Substitutions in a nanobody against a bacterial conserved domain protein

The target, a bacterial conserved domain protein: MLLKDNQELQLIKNSIIEGMLDYIVNDDNPAYTKADVEEFDRILEEHLLALSKTENKNSAMKCVKMTVIKLNQLNQKAGEELIETDQREGICEYIIKAGVLLGFNNENEDITEEWREW

The starting binder, a 124-residue nanobody (VHH): QVKLEESGGGLVQAGGSLRLSCAASERSPSWTAMAWFRQAPGAEREFVAVIGWSLGSTYYADSVKGRFTISRDNAKVTVYLQMNNLKREDTAVYFCAVRLRYTPRLSPEMFAYWGQGTQVTVSS

This is the structural model for those sequences.
């Protein structure tokens, strides 16, 4: 089974995206755009593809680092308002779960903490 | 007060099909998803299927994946559950429910409003 086809990962990601899109629709002057949400979606999907090609924990952690750095940059572009507490929790769950499914880390390891700025 | 009313339950032979409906008395912009749960006698209420309000994204319990389809009517606050290839273990009271928070969690405590339930009985 491909990571991109995992229902739980898609449920987590779509839950975050639904909240972002609802914010954009309901705010008079939103801090970020639909294009930012599309880039967010792309970053997480690309993470699953890259992670699936890794063969050991060291290369998997490089994928995690790169994804977190891309999210740092996207959040900075959005004035630090794209990723708030609810998004942070969901993103961390998504990244950690993807690693668990491939056997690289445990559910109790916060493998994103070292690099995230959100 | 919001009321959820399930219909479409009944007695069906194994291998058969049923379509459940859940109609809401009113609409609220705070709703994030609608779901089906079921409860067999002596068991805890278990998740069956969910459809997100904004994206229409769907998720299914492993036990029903490929056999059940959740859908909704965009013009009405109504969700459906098409149940195909029914098995005896699908026998339960089916409840529809509404979620108000954006969360991937599918446990019953995440859902705020519940219908009264409709009985589905699958016979051999």
């Amino acid at each position: 089974m491909l990571l991109k086809d995992n229902q739980e990962l898609q449920l987590i990601k779509n839950s975050i995206i639904e909240g972002m899109l609802d914010y954009i629709v309901n705010d008079d002057n939103p801090a970020y755009t639909k294009a930012d949400v599309e880039e967010f979606d792309r970053i997480l999907e690309e993470h699953l593809l890259a992670l699936s090609k890794t063969e050991n924990k060291n290369s998997a952690m490089k994928c995690v680092k790169m994804t977190v750095i891309k999210l740092n940059q996207l959040n900075q572009k959005a004035g630090e308002e794209l990723i708030e507490t609810d998004q942070r929790e969901g993103i961390c769950e998504y990244i950690i779960k993807a690693g668990v499914l491939l056997g690289f880390n445990n559910e109790n390891e916060d493998i994103t903490e070292e690099w995230r700025e959100w | 007060q919001v009321k959820l009313e399930e219909s479409g339950g009944g007695l069906v032979q194994a291998g058969g099909s049923l379509r459940l409906s859940c109609a809401a008395s009113e609409r609220s912009p705070s709703w994030t998803a609608m779901a089906w749960f079921r409860q067999a006698p002596g068991a805890e209420r278990e998740f069956v299927a969910v459809i997100g309000w904004s994206l229409g994204s769907t998720y299914y319990a492993d036990s029903v994946k490929g056999r059940f389809t959740i859908s909704r009517d965009n013009a009405k606050v109504t969700v459906y559950l098409q149940m195909n290839n029914l098995k005896r273990e699908d026998t339960a009271v089916y409840f529809c429910a509404v979620r108000l928070r954006y969360t991937p969690r599918l446990s019953p405590e995440m859902f705020a409003y519940w219908g009264q339930g409709t009985q589905v009985t699958v016979s051999s």

The site is helical and lies within target stretches Gln7 to Asn26 and Asp86 to Glu93. The binder meets it mainly through its CDR2 and CDR3 loops. Numbering is sequential along each chain. All structures and binding effects are computed, not measured. Each candidate is built from and compared with the best design so far, the parent.

The first candidate changes threonine 103 and proline 104, both in CDR3, to valine. Thr103 makes a backbone hydrogen bond to target Ser15, and Pro104 rests against target Leu11 and Ile12. Predicted association is disfavored relative to the parent. No reliable pose emerges, and neither substitution can be blamed alone.

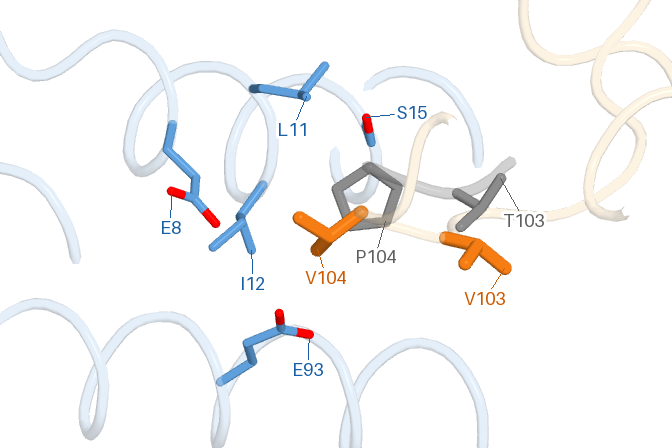
Threonine 103 and proline 104 to valine (old side chains gray, new orange), with target Leu11, Ile12 and Ser15 in blue. Throughout, dashed lines are the polar contacts of just the one model drawn; the discussion ignores those that don't recur across predictions.

The next pairs serine 57 to lysine with proline 104 to isoleucine. Ser57, in CDR2, grazes target Asn14 and Glu18. Predicted affinity decreases, and the binder's placement is too uncertain to show why.

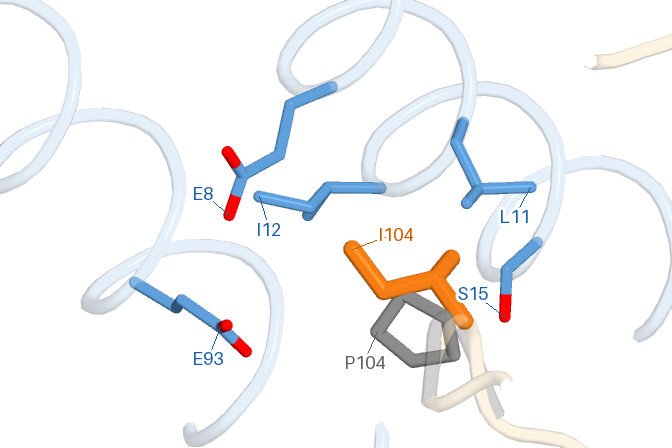
Proline 104 to isoleucine, superimposed on the parent's pose, with target Leu11, Ile12 and Ser15.

Tyrosine 102 to tryptophan replaces a CDR3 ring that lies against target Glu18, Gly19 and Asp22 and hydrogen-bonds to Asp22. The model suggests lower affinity than before, with no dependable pose. The larger ring may fit poorly here.

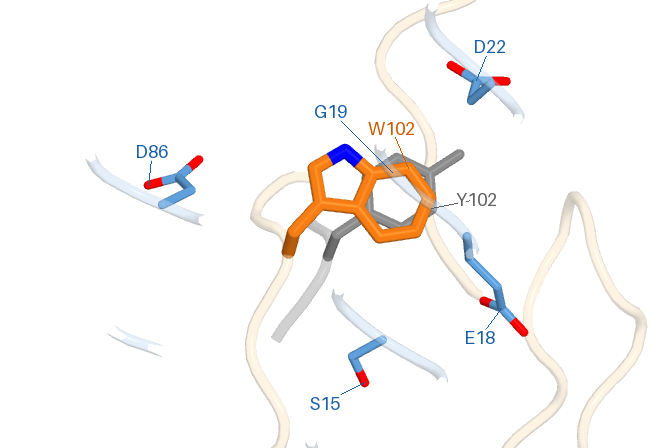
Tyrosine 102 to tryptophan, with target Glu18, Gly19 and Asp22.

Proline 104 to tyrosine puts an aromatic ring at the contact with target Leu11 and Ile12. Should the binder carry it, affinity is expected to hold roughly steady, so the parent stays. Tyr104 keeps Ile12 and trades Leu11 for target Gly90 and Glu93. Binder Leu55 gains a backbone hydrogen bond to target Glu18, while Tyr60 loses one to target Gln7 and Tyr102 loses its Glu18 contact. Gains and losses plausibly cancel.

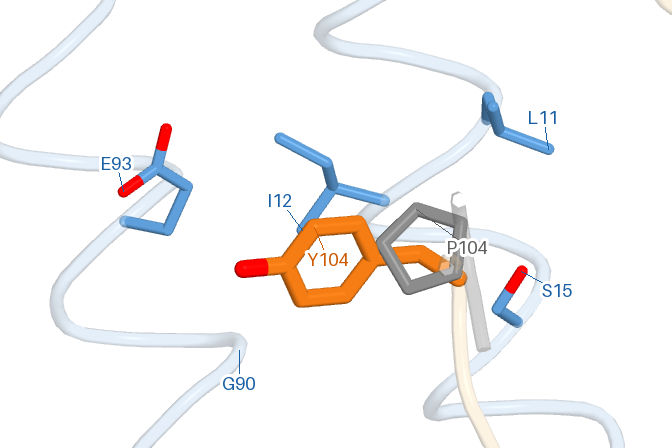
Proline 104 to tyrosine, with target Leu11, Ile12, Gly90 and Glu93.

Threonine 58 to leucine comes with leucine 106 to valine. Thr58 (CDR2) brushes target Gln7, and Leu106 (CDR3) leans on target Leu11. The pair is predicted to destabilize the complex, and the pose is unresolved. Valine may be too short to reach Leu11, though its effect is not isolated.

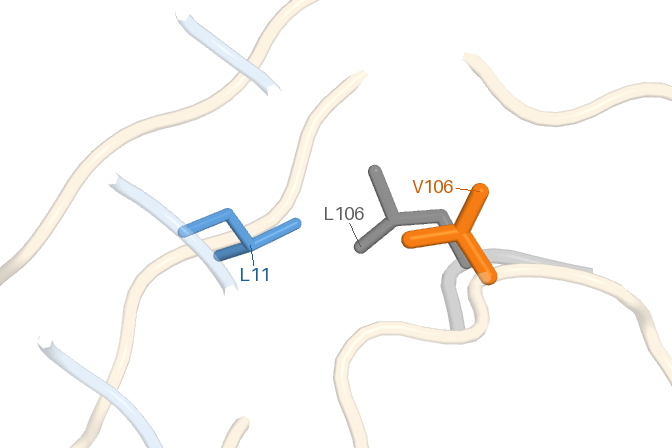
Leucine 106 to valine, with target Leu11.

Another candidate combines tyrosine 59 to asparagine with proline 104 to leucine. Both original residues touch target Leu11, and Tyr59, in CDR2, also covers Gln7. In the model, this combination weakens the complex. No pose is trustworthy, but either substitution could disturb the packing around Leu11.

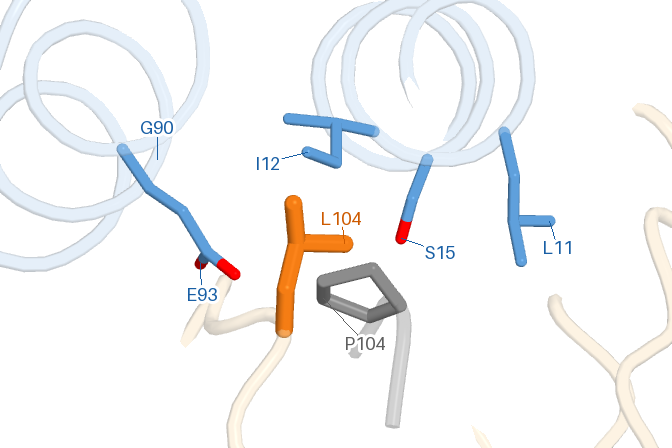
Proline 104 to leucine, with target Leu11, Ile12, Gly90 and Glu93.

Glycine 52 to asparagine adds a polar side chain where CDR2 only just reaches target Glu18. For this binder, computed association is less favorable than for the parent. Without a credible pose, the cause remains open.

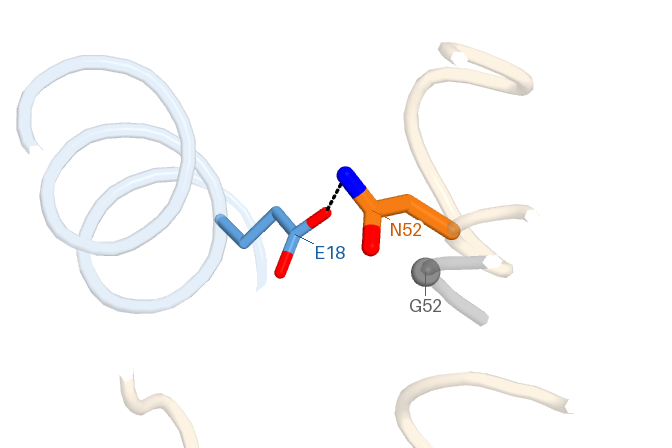
Glycine 52 to asparagine, with target Glu18.

Proline 104 to serine, made alone, puts a small polar residue at the contact with target Leu11 and Ile12. The variant's predicted affinity falls, and its placement is uncertain. Serine probably offers these hydrophobic residues too little surface, and may also loosen the loop.

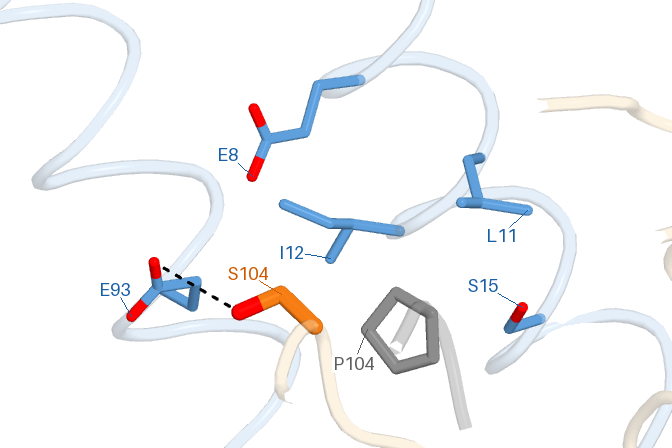
Proline 104 to serine, with target Leu11, Ile12 and Ser15.

Tyrosine 102 to isoleucine removes the ring lying over target Gly19 and bonding to Asp22. The model puts affinity below the parent's and yields no reliable pose. An aliphatic side chain cannot hydrogen-bond to Asp22, which may explain the loss.

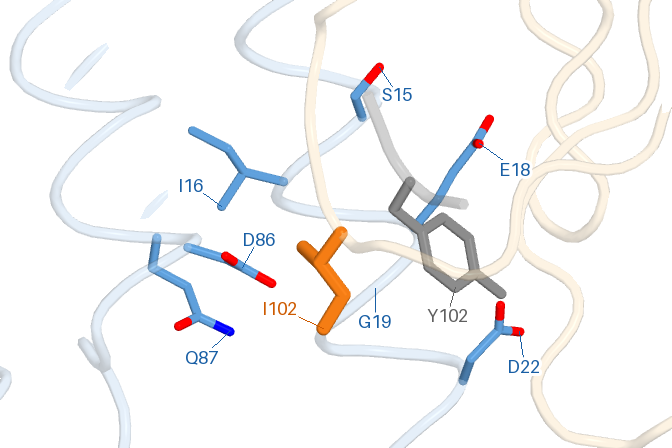
Tyrosine 102 to isoleucine, with target Glu18, Gly19 and Asp22.

Serine 54 to tyrosine, still on the starting design, enlarges a CDR2 residue in marginal contact with target Glu18. With this substitution, affinity is expected to rise, and the candidate becomes the parent. Tyr54 lies along target Glu18, Leu21, Asp22 and Val25 and hydrogen-bonds to Asp22. Binder residues 53 to 55 all gain backbone hydrogen bonds to Glu18, and Leu55 reaches target Leu21, although Tyr102 loses its Glu18 contact. The ring likely anchors the loop by covering hydrophobic helix surface.

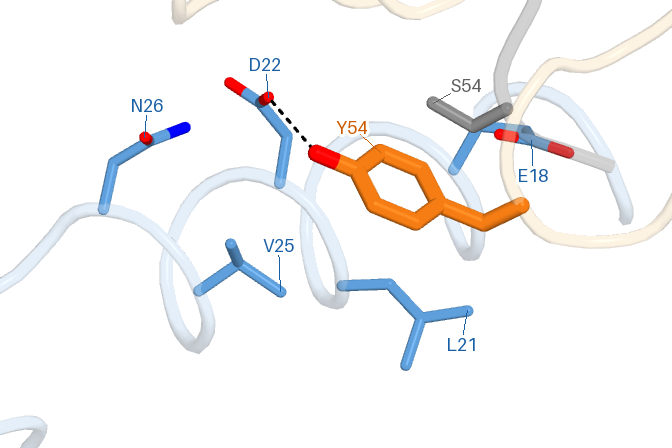
Serine 54 to tyrosine, with target Glu18, Leu21, Asp22 and Val25.

Glycine 52 to leucine revisits the light contact with target Glu18. Predicted target engagement improves, and the substitution is carried forward. Leu52 nestles against target Asn14 and Glu18. Binder Tyr59 adds contact with target Gln10 and a hydrogen bond to Asn14, and Tyr102 regains Glu18. Binder Ser57 loses its packing against Asn14, and Arg99 its hydrogen bond to target Ser15. Leucine may fill a gap that suits polar asparagine less well, although the two were tried on different parents.

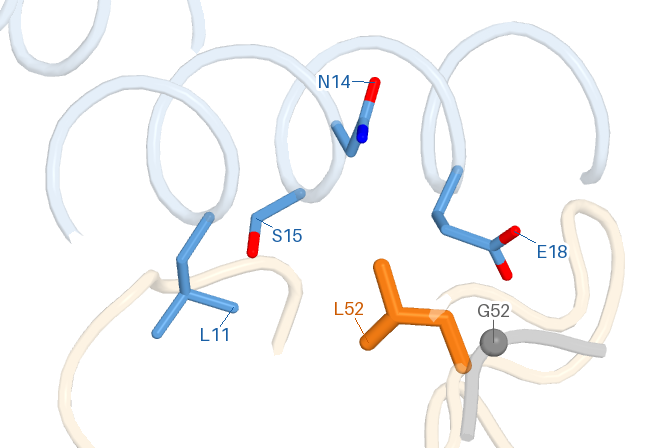
Glycine 52 to leucine, with target Asn14, Ser15 and Glu18.

Proline 29 to arginine alters a CDR1 residue that skims target Asp22 and Asn26. The modelled complex is about as stable as before, and the parent is retained. Arg29 touches and hydrogen-bonds to Asn26, but a polar contact at the rim may gain little over contact with water.

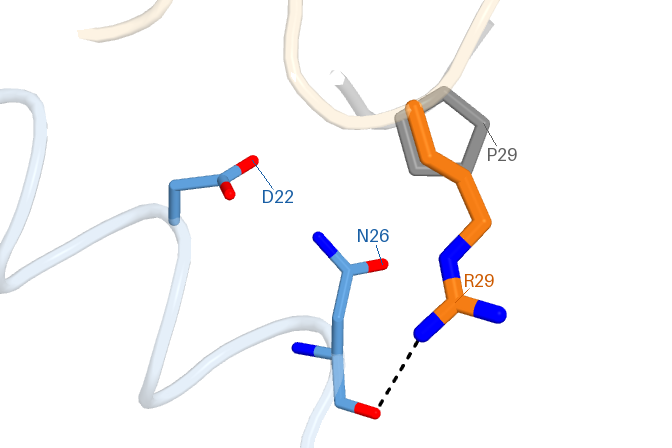
Proline 29 to arginine, with target Asp22 and Asn26.

Serine 57 to aspartate adds a charge at a now faint contact with target Asn14. Predicted association is on par with the parent, which stays. Asp57 hydrogen-bonds to Asn14, and binder Arg105 forms a salt bridge with target Glu93. The cost of stripping water from these groups may offset the new bonds.

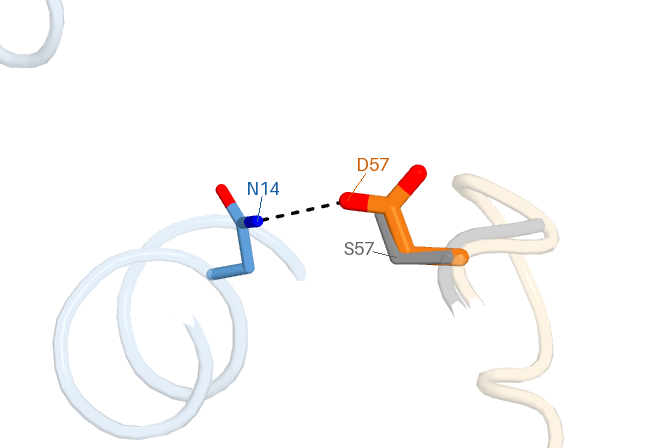
Serine 57 to aspartate, with target Asn14.

Tryptophan 53 to arginine changes a CDR2 residue that holds target Glu18 through its backbone. Computed affinity increases, making this the parent. The backbone bond persists, and binder Arg105 gains the salt bridge to target Glu93. That bridge brings no clear benefit in the preceding candidate, so the contacts leave the gain largely unexplained. Positive charge near acidic target Glu18 and Asp22 may help.

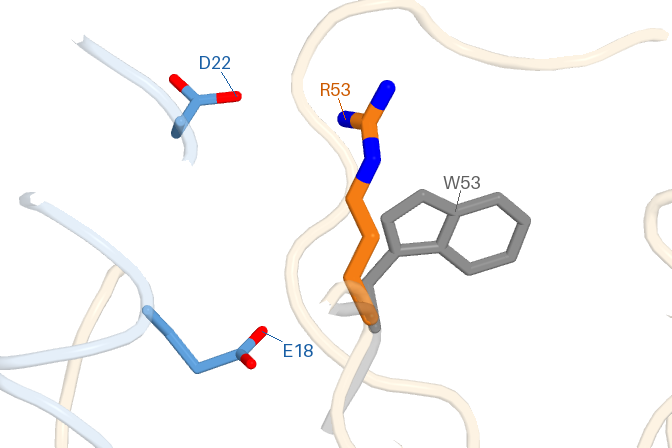
Tryptophan 53 to arginine, with target Glu18 and Asp22.

Tyrosine 54 to isoleucine is combined with tyrosine 59 to histidine. Tyr54 covers target Glu18, Leu21, Asp22 and Val25, while Tyr59 engages Gln7, Gln10, Leu11 and Asn14. The model suggests far lower affinity than before. The binder adopts a different pose, with Ile54 against target Glu89, Cys92 and Glu93 and His59 lacking a steady partner. One or both tyrosines probably hold CDR2 in place.

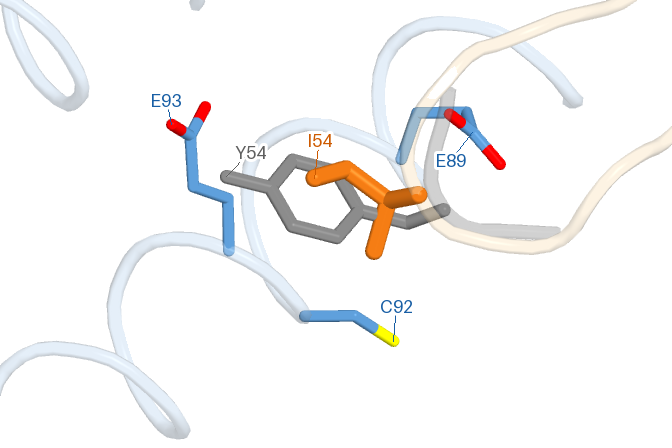
Tyrosine 54 to isoleucine, with the parent superimposed on the candidate's pose beside target Glu89, Cys92 and Glu93.

Tyrosine 102 to histidine comes with proline 104 to tryptophan. Tyr102 contacts target Glu18, Gly19 and Asp22, and Pro104 contacts Leu11 and Ile12. Should the binder carry both, affinity is predicted to rise, and both are kept. His102 gives up Glu18 but retains Gly19 and the Asp22 hydrogen bond. Trp104 keeps Leu11 and Ile12 while reaching target Glu89, Gly90 and Glu93. The binder loses the Thr103 bond to Ser15 and the Arg105 salt bridge. Tryptophan may help by spanning both target stretches without surrendering Leu11 as tyrosine does, but neither substitution is tested alone.

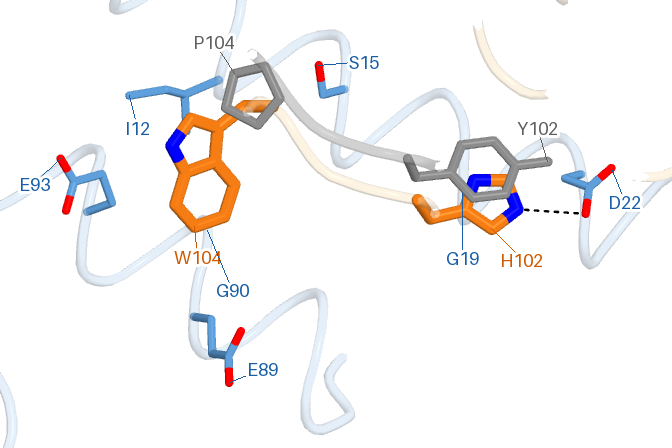
Tyrosine 102 to histidine and proline 104 to tryptophan, with target Ile12, Gly19, Asp22, Glu89, Gly90 and Glu93.

Tyrosine 54 to histidine is paired with leucine 55 to phenylalanine. Both original residues touch target Glu18 and Leu21, with Tyr54 extending to Asp22 and Val25, and Leu55 to Asn14 and Ile17. The pair strongly destabilizes the predicted complex and is dropped. The backbone bonds survive, but packing shrinks to Glu18 for His54 and Leu21 for Phe55. New salt bridges from binder Arg53 and Arg105 to target Asp22 and Glu89, respectively, apparently cannot compensate.

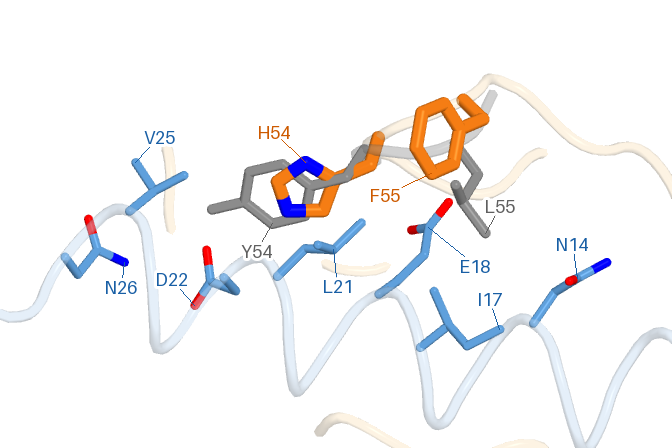
Tyrosine 54 to histidine and leucine 55 to phenylalanine, with target Asn14, Ile17, Glu18, Leu21, Asp22 and Val25.

The best design overall carries Leu52, Arg53, Tyr54, His102 and Trp104. It is predicted to bind far better than the start, and its interface is modelled with confidence.

Its sequence: QVKLEESGGGLVQAGGSLRLSCAASERSPSWTAMAWFRQAPGAEREFVAVILRYLGSTYYADSVKGRFTISRDNAKVTVYLQMNNLKREDTAVYFCAVRLRHTWRLSPEMFAYWGQGTQVTVSS

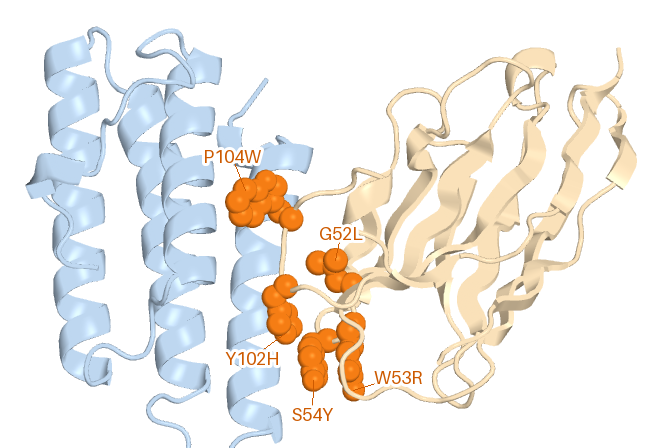
The whole final complex, with the target pale blue, the binder pale orange and side chains that differ from the start as orange spheres.

The predictions favor a binder that covers the hydrophobic surface of the target's helices while hydrogen-bonding to Glu18 and Asp22. In CDR2, this means leucine at 52 and 55 against target Asn14 and Glu18, backbone bonds from 53 to 55 to Glu18, arginine over tryptophan at 53, and tyrosine at 54 across target Leu21, Asp22 and Val25. Binder Tyr59, the Tyr60 backbone and Leu106 hold the region around target Gln7 and Leu11. In CDR3, the favored pairing is a modest hydrogen-bonding ring at 102, facing target Asp22, and a large aromatic at 104, reaching from target Leu11 to Glu93.

The predictions disfavor tryptophan or isoleucine at 102, serine at 104 and asparagine at 52. Branched aliphatic residues at 104 also fare poorly, though they appear only in pairs. The largest predicted losses come from replacing Tyr54 together with Leu55 or Tyr59, and extra polar contacts at the rim offer little on their own.